# Nanobody design against a DUF2190 family protein from Eubacteriales

Target sequence: MAKATFIQEGKIINFTAQKEIAYNDIVPIGNCVGVAAESIRVGSTGGVRMTGVYEMPAAAETMDVGDTLYWDNDNNYVTKTKGELTCIAGIAVSKKAGSGAGTVYCRIG

Starting nanobody: EVQLVESGGGVVQPGGSLRLSCVASRIDLIYNNMAWYRQTPGNQRDWLATIDVNGDTNYADSVKGRFTVSRDNAKNTVYLQMNSLRPEDTALYYCRDRNYNYWGQGTLVTVSS

The predicted pose of the binder on its target:
Amino acid sequence: MAKATFIQEGKIINFTAQKEIAYNDIVPIGNCVGVAAESIRVGSTGGVRMTGVYEMPAAAETMDVGDTLYWDNDNNYVTKTKGELTCIAGIAVSKKAGSGAGTVYCRIG
Amino acid sequence: EVQLVESGGGVVQPGGSLRLSCVASRIDLIYNNMAWYRQTPGNQRDWLATIDVNGDTNYADSVKGRFTVSRDNAKNTVYLQMNSLRPEDTALYYCRDRNYNYWGQGTLVTVSS
């Protein structure tokens, strides 16, 4: 039976930036996202939040609590439309009307 | 500076095959989702295929069954195997880092008699 070793709580991870990252940037990490807990220079390591609920820019789509949201790097918003997108931002935890651009509360993690 | 460099383009007859390569430098692809696009003059870039960090793939309907994306993380390289090529596949082919939005400069594929 394999064993695990506790390292840290995991709400914030150490992330080495391959691009300039500003505080509160939505940071794609593999198939998911984090939210920068600090500014991180290219090549430097800093904190990225991996849990929590964040107000994020959202596509002109109706969103309901529980909807899966994908991160769209081209448009810099979350969307229900997967298409060719690969990063899941999280789930919607607020409603959003579809009549225009706006924001939605997204639980990441 | 981060670079993505595509290669393997060329001229091929209909029904032929080509394998494109995308080699990354100054960025580790092991942590990034990668994609292939193509562009014809006067049009926007069309998405073709994506391969994620777990090796899971997704394809546009127009190329499903003919194109295969793969990755070799040890070589920091992503491939696009293109089979059963058609004249409408003629385009400039780009690879893209989906996590940081880096693009290559493209490699030209021409499918003609």

All structures and binding outcomes here were computed, and none was measured. Residues are numbered sequentially along each chain, without an antibody numbering scheme.

The site consisted mostly of target loops. In the starting model, the binder's CDR1 and CDR2 met target G30, N31 and T86, while its framework residues Y37 and W47 met target E84. CDR3 reached target Q18, K19, P28, G30, N73 and D74. Each design was made from the best design so far and compared with it. Replacements always refer to the binder.

## 1. V53→I

With V53→I introduced, the predicted verdict for binding was improvement. This CDR2 residue rested against target G30 before and after, and binder Y100 gained a backbone hydrogen bond to target K19. Glycine leaves its backbone exposed, and the extra carbon of isoleucine may have covered it better. The replacement was kept.

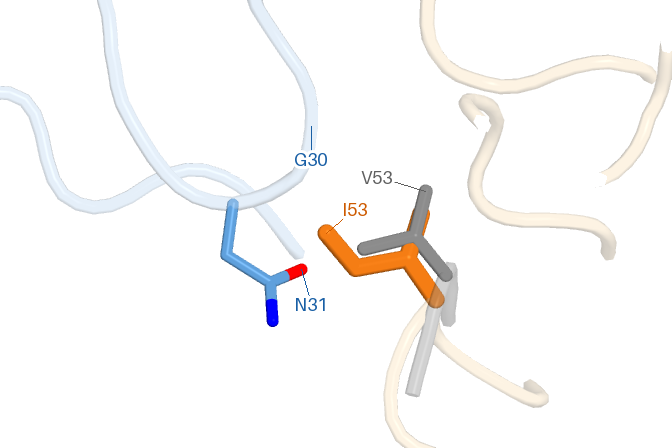
V53→I beside target G30 and N31, with the old side chain in gray, the new one in orange and target residues in blue. Here and below, any dashes link polar atoms that lie close in one sampled model; the text follows the consensus of the predictions, so the two can differ.

## 2. D52→E

Predicted affinity after D52→E was greatly reduced. In CDR2, aspartate had lain against target N31 and hydrogen-bonded to it. With glutamate, the binder could not be placed reliably. The charge was unchanged, suggesting that the added length was the problem.

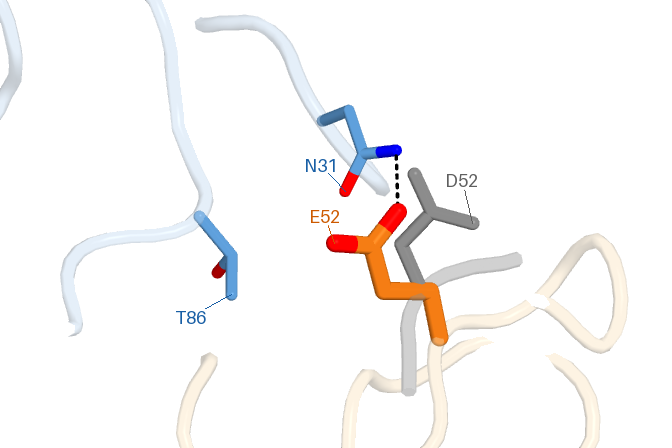
D52→E with target N31 and T86.

## 3. N33→R

Following N33→R, the modelled complex showed severely impaired binding. This CDR1 asparagine had touched target T86 and hydrogen-bonded to it, to N31 and to the G30 backbone. Arginine gave no dependable binding geometry, probably because it was too large for the space between those loops.

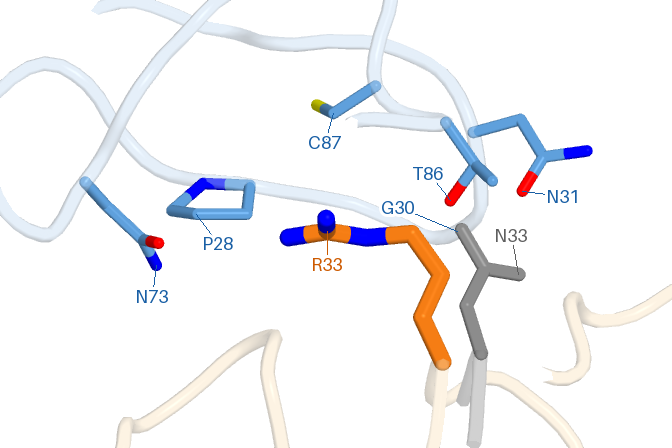
N33→R amid target P28, G30, N31, N73, T86 and C87.

## 4. Y100→F + N101→T

When the binder carried Y100→F + N101→T, its predicted affinity fell steeply. In CDR3, Y100 had rested on target Q18 and K19, with a backbone hydrogen bond to K19, and N101 had hydrogen-bonded to target N73. The pair removed a hydroxyl and an amide and left the binder's position uncertain. Neither replacement could be blamed individually.

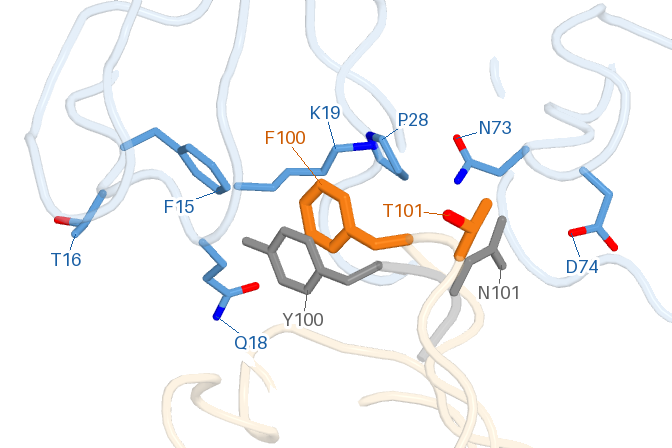
Y100→F + N101→T near target Q18, K19, N73 and D74.

## 5. D52→Q

The D52→Q form was predicted to grip the target far less tightly. No reliable complex emerged to preserve the aspartate's hydrogen bond to target N31. Glutamine is neutral but shares glutamate's length, strengthening the inference that this position needed a short side chain.

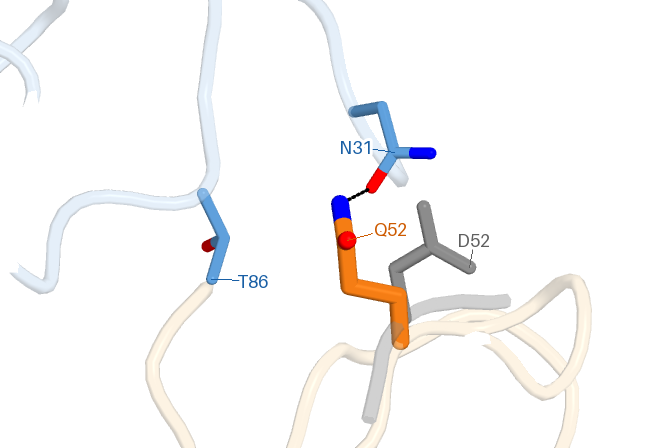
D52→Q with target N31 and T86.

## 6. R98→S

With R98→S, the computed verdict was severe impairment. This CDR3 arginine had formed a salt bridge with target D74 and a backbone hydrogen bond to target N73. Serine has neither the charge nor the reach for that bridge, which may explain why the binder found no well-defined placement.

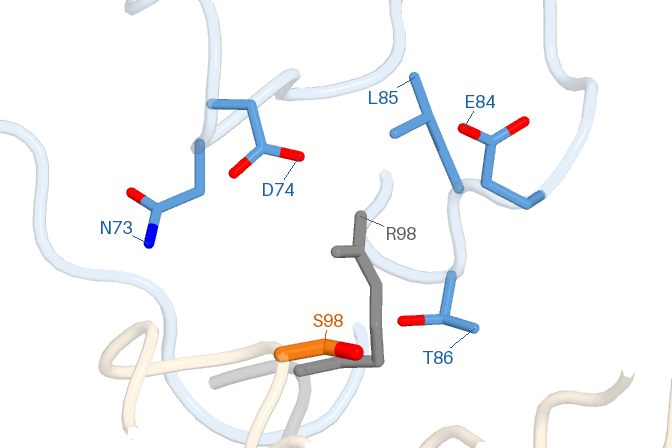
R98→S near target N73, D74, E84, L85 and T86.

## 7. R96→N

Expected affinity after R96→N was reduced. R96, also in CDR3, had made salt bridges to target D74 and E84, whereas the neutral asparagine left the binding geometry uncertain. This acidic patch appeared to favor both arginines.

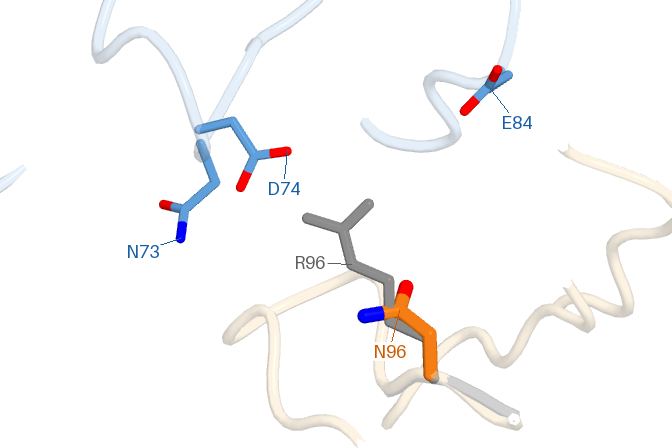
R96→N with target N73, D74 and E84.

## 8. R26→N + T50→Y

Following R26→N + T50→Y, the complex showed much weaker predicted binding. R26 in CDR1 had only grazed target Q18, while T50 in CDR2 had sat against target T86. The new binder could not be positioned with confidence. Crowding by tyrosine was plausible, but neither replacement was tested alone.

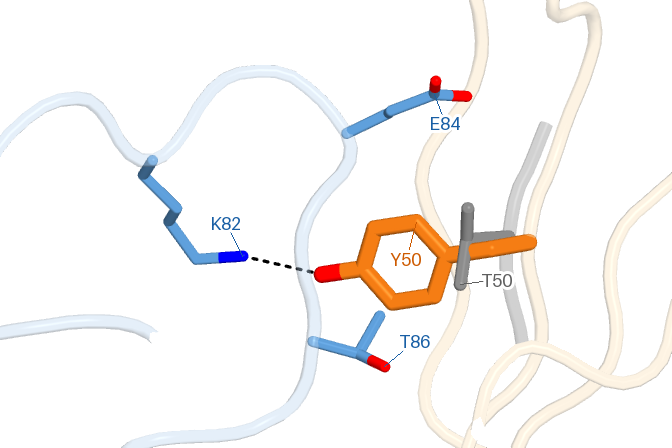
T50→Y near target K82, E84 and T86.

## 9. Y100→L

When the binder carried Y100→L, its computed affinity rose. Leucine preserved tyrosine's contacts with target Q18 and K19, including the backbone hydrogen bond, so an aromatic ring seemed unnecessary against their aliphatic portions. Binder N58 gained a hydrogen bond to the target G83 backbone, while binder N101 lost one to the target N73 backbone. These contacts did not clearly explain the gain. L100 was carried forward with I53.

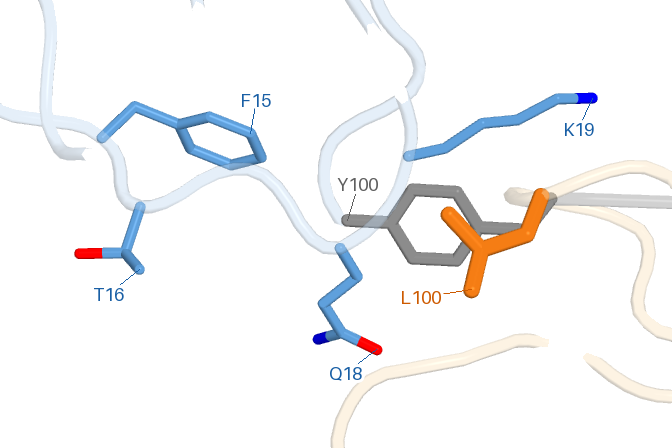
Y100→L beside target F15, T16, Q18 and K19.

## 10. I53→V + N101→S

The I53→V + N101→S form held the target less tightly in the model. Valine still touched target G30, and serine hydrogen-bonded to target N73, which N101 had by now only brushed. Binder D28 and N99 gained backbone hydrogen bonds, but binder R98 lost its bonds to target N73, and binder N58 its bond to target G83. Undoing the earlier gain at position 53 may have contributed, although serine's effect was not separated.

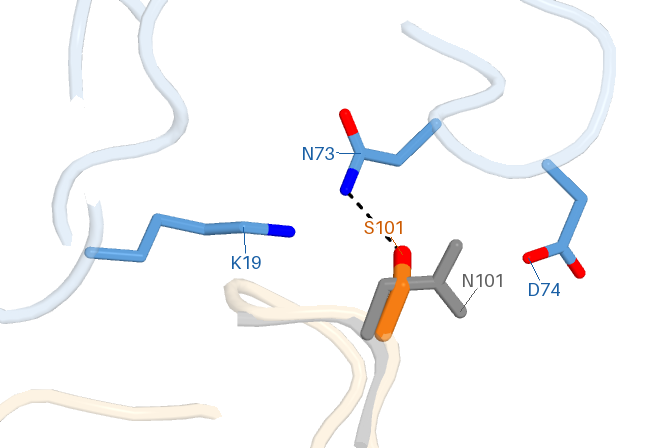
N101→S near target K19, N73 and D74.

## 11. T50→S

With T50→S, the predicted verdict was essentially no change. Threonine had leaned on target T86, whereas serine only skimmed T86 and E84. Binder I27 gained contact with target Q18. The threonine methyl group seemed dispensable, but the best design so far retained T50.

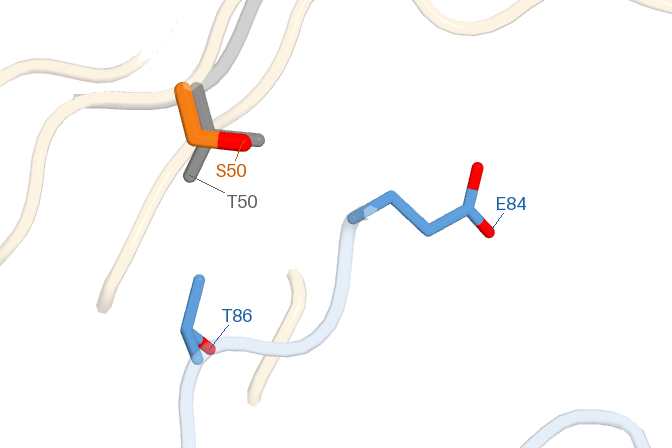
T50→S with target E84 and T86.

## 12. N33→P

Modelled affinity after N33→P was improved. Proline gave up asparagine's hydrogen bonds to target G30, N31 and T86 and instead nestled against G30 and T86. Elsewhere, binder R26 gained a backbone hydrogen bond to target Q18, binder T50 bonded to the target E84 backbone, and binder D52 touched target T86. A compact, rigid ring may have fitted here better than a polar group that had to shed water. P33 joined I53 and L100.

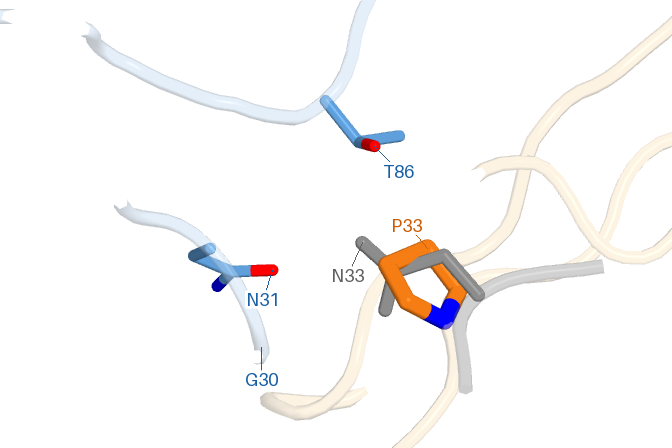
N33→P against target G30, N31 and T86.

## 13. D52→E

Following D52→E, now alongside P33 and L100, the complex showed greatly impaired predicted binding. Glutamate formed a salt bridge with target K82 and still touched T86, but abandoned aspartate's contacts with N31. Binder P33, W47 and T50 also lost contacts with target G30, G83 and E84, respectively. The new ion pair apparently could not compensate for the disturbed fit.

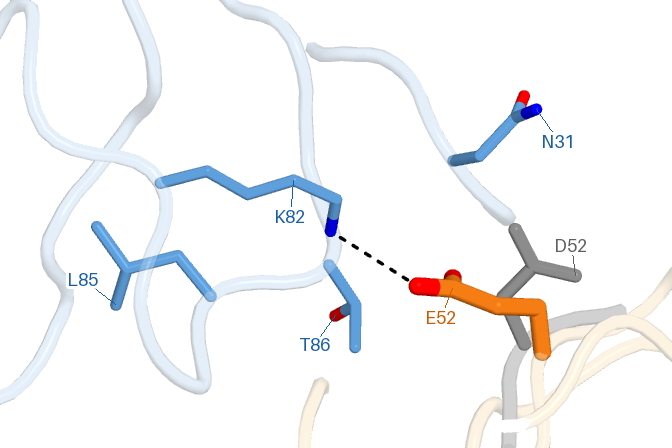
D52→E among target N31, K82, L85 and T86.

## 14. N99→M

When the binder carried N99→M, its expected affinity dropped sharply. This CDR3 asparagine had touched target P28 and hydrogen-bonded to the G30 backbone. Methionine spread across P28, I29 and G30 but could not supply that bond. Although binder N101 gained a bond to target N73, binder R26, P33 and T50 each lost a contact. A precisely placed amide seemed more useful than broader nonpolar coverage.

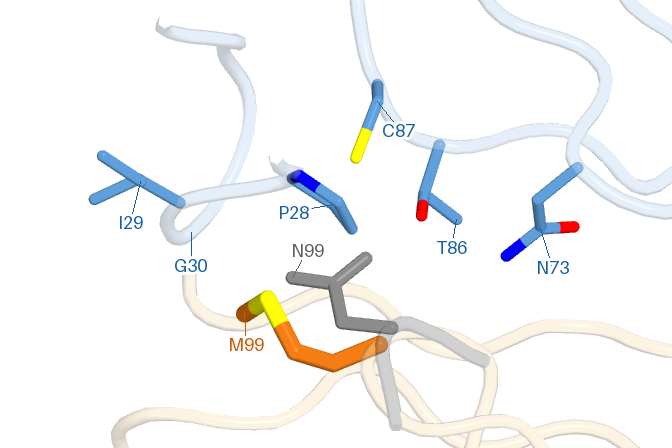
N99→M beside target P28, I29, G30, N73, T86 and C87.

## 15. L100→S

The L100→S form was computed to grip the target less tightly. Serine kept the backbone hydrogen bond to target K19 but lost leucine's contact with Q18, suggesting that some nonpolar bulk mattered. Binder R26 and I53 also lost backbone hydrogen bonds, and binder R96 lost its salt bridge to target E84.

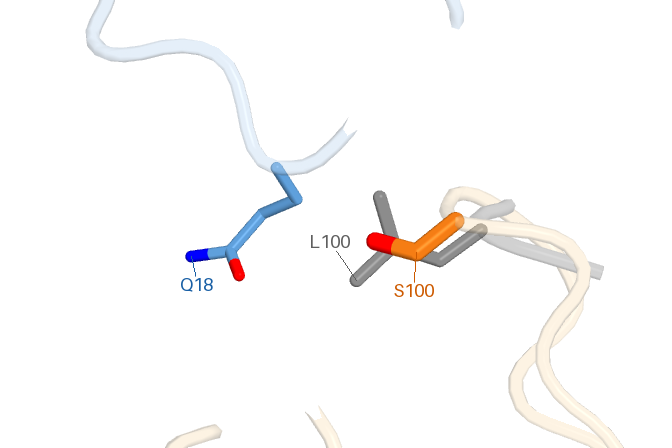
L100→S with target Q18.

## 16. I53→L + Y102→F

With I53→L + Y102→F, the modelled verdict was impairment. Leucine still lay against target G30 and N31 but lacked I53's backbone hydrogen bond to N31. In CDR3, Y102 had rested on target K19, whereas phenylalanine only grazed Q18 and K19. Binder D52 lost its bond to target N31, and binder R26 and P33 also lost contacts. Either the altered branching or the missing hydroxyl could have been responsible.

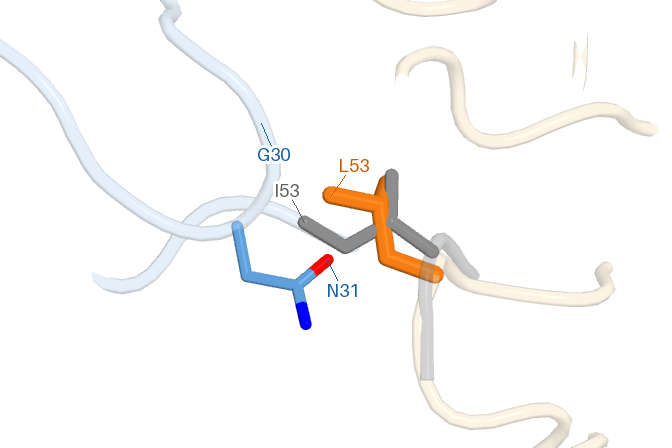
I53→L beside target G30 and N31.

## 17. P33→G + T50→N

Predicted affinity after P33→G + T50→N was reduced. Glycine lost proline's contact with target G30 and scarcely reached T86. Asparagine preserved threonine's contact with target T86 and its hydrogen bond to the E84 backbone. Binder R26 and D52 lost contacts, and binder R98 lost a salt bridge to target E84. A gap or added flexibility at position 33 was a plausible cause, though it was not isolated.

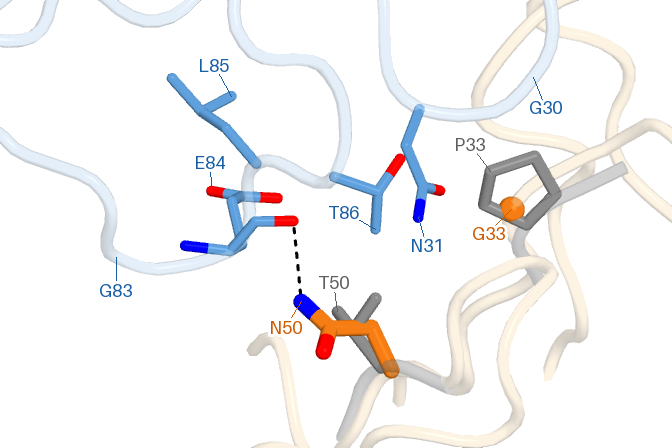
P33→G + T50→N near target G30, N31, G83, E84, L85 and T86.

## 18. P33→I

Following P33→I, the computed complex showed severely impaired binding. Proline's fit against target G30 and T86 gave way to an uncertain binder placement. Nonpolar character alone was evidently insufficient, and isoleucine may have been too bulky or too poor at holding the backbone's shape.

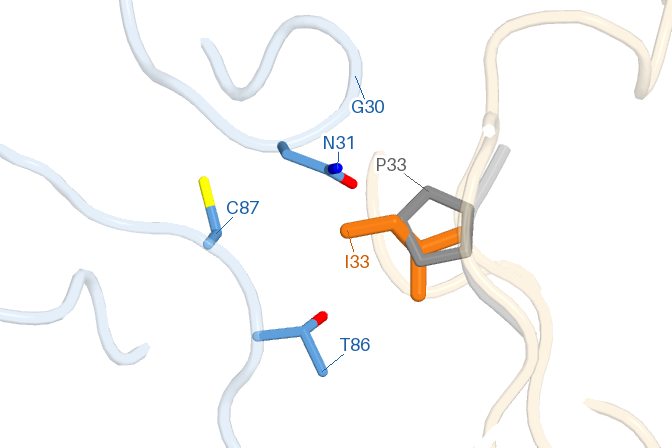
P33→I amid target G30, N31, T86 and C87.

## 19. I27→F + T50→S

When the binder carried I27→F + T50→S, its predicted affinity rose. In CDR1, I27 had brushed target Q18, while phenylalanine made no persistent target contact. Serine kept the hydrogen bond to the target E84 backbone but lost threonine's contact with T86, and binder R26 lost its backbone bond to target Q18. The contacts did not explain the gain. T50→S alone had made little difference before P33 was present, so neither replacement could be credited here. Both were kept.

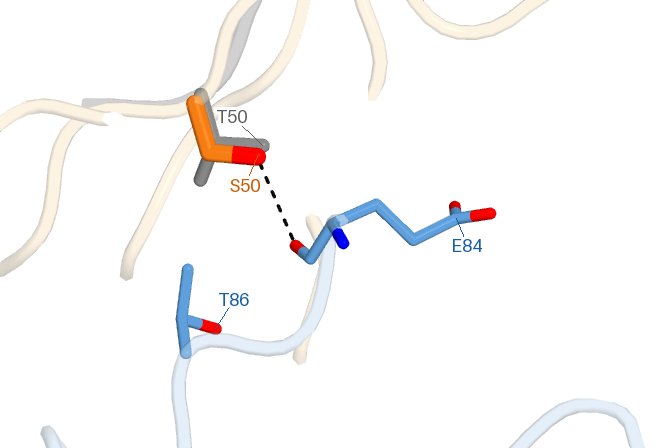
T50→S with target E84 and T86.

## The best design

Design 19 was the best overall, carrying I27→F + N33→P + T50→S + V53→I + Y100→L. Its predicted binding was far better than that of the starting nanobody, and its interface was modelled with confidence.

Final sequence: EVQLVESGGGVVQPGGSLRLSCVASRFDLIYNPMAWYRQTPGNQRDWLASIDINGDTNYADSVKGRFTVSRDNAKNTVYLQMNSLRPEDTALYYCRDRNLNYWGQGTLVTVSS

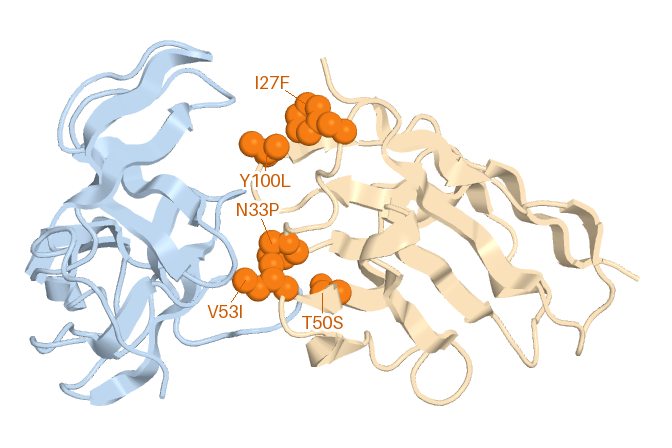
The whole final complex, with the target in pale blue, the binder in pale orange and side chains that differ from the start as orange spheres.

## What the predictions favored

Around target G30, N31 and T86, the predictions favored a close fit: compact proline at binder position 33, isoleucine at 53, and short hydrogen-bonding side chains, D52 toward target N31 and N99 toward the target G30 backbone.

At the acidic patch of target D74 and E84, they favored the positive charge and reach of binder R96 and R98, with R98 also bonding to target N73. A small serine or threonine at binder position 50 suited the target E84 backbone. Binder Y37, W47 and N58 completed the contacts with target G83 and E84, although they were never varied.

At target Q18 and K19, leucine at binder position 100 was preferred to tyrosine or serine, with binder Y102 resting alongside on K19. F27 belonged to the best design but had no established role at the interface.

The predictions argued against arginine or isoleucine at binder position 33, longer side chains at 52, methionine at 99, serine at 100, and neutral replacements for R96 or R98. They favored preserving the fit across these neighboring target loops over adding a salt bridge or more nonpolar contact at its expense.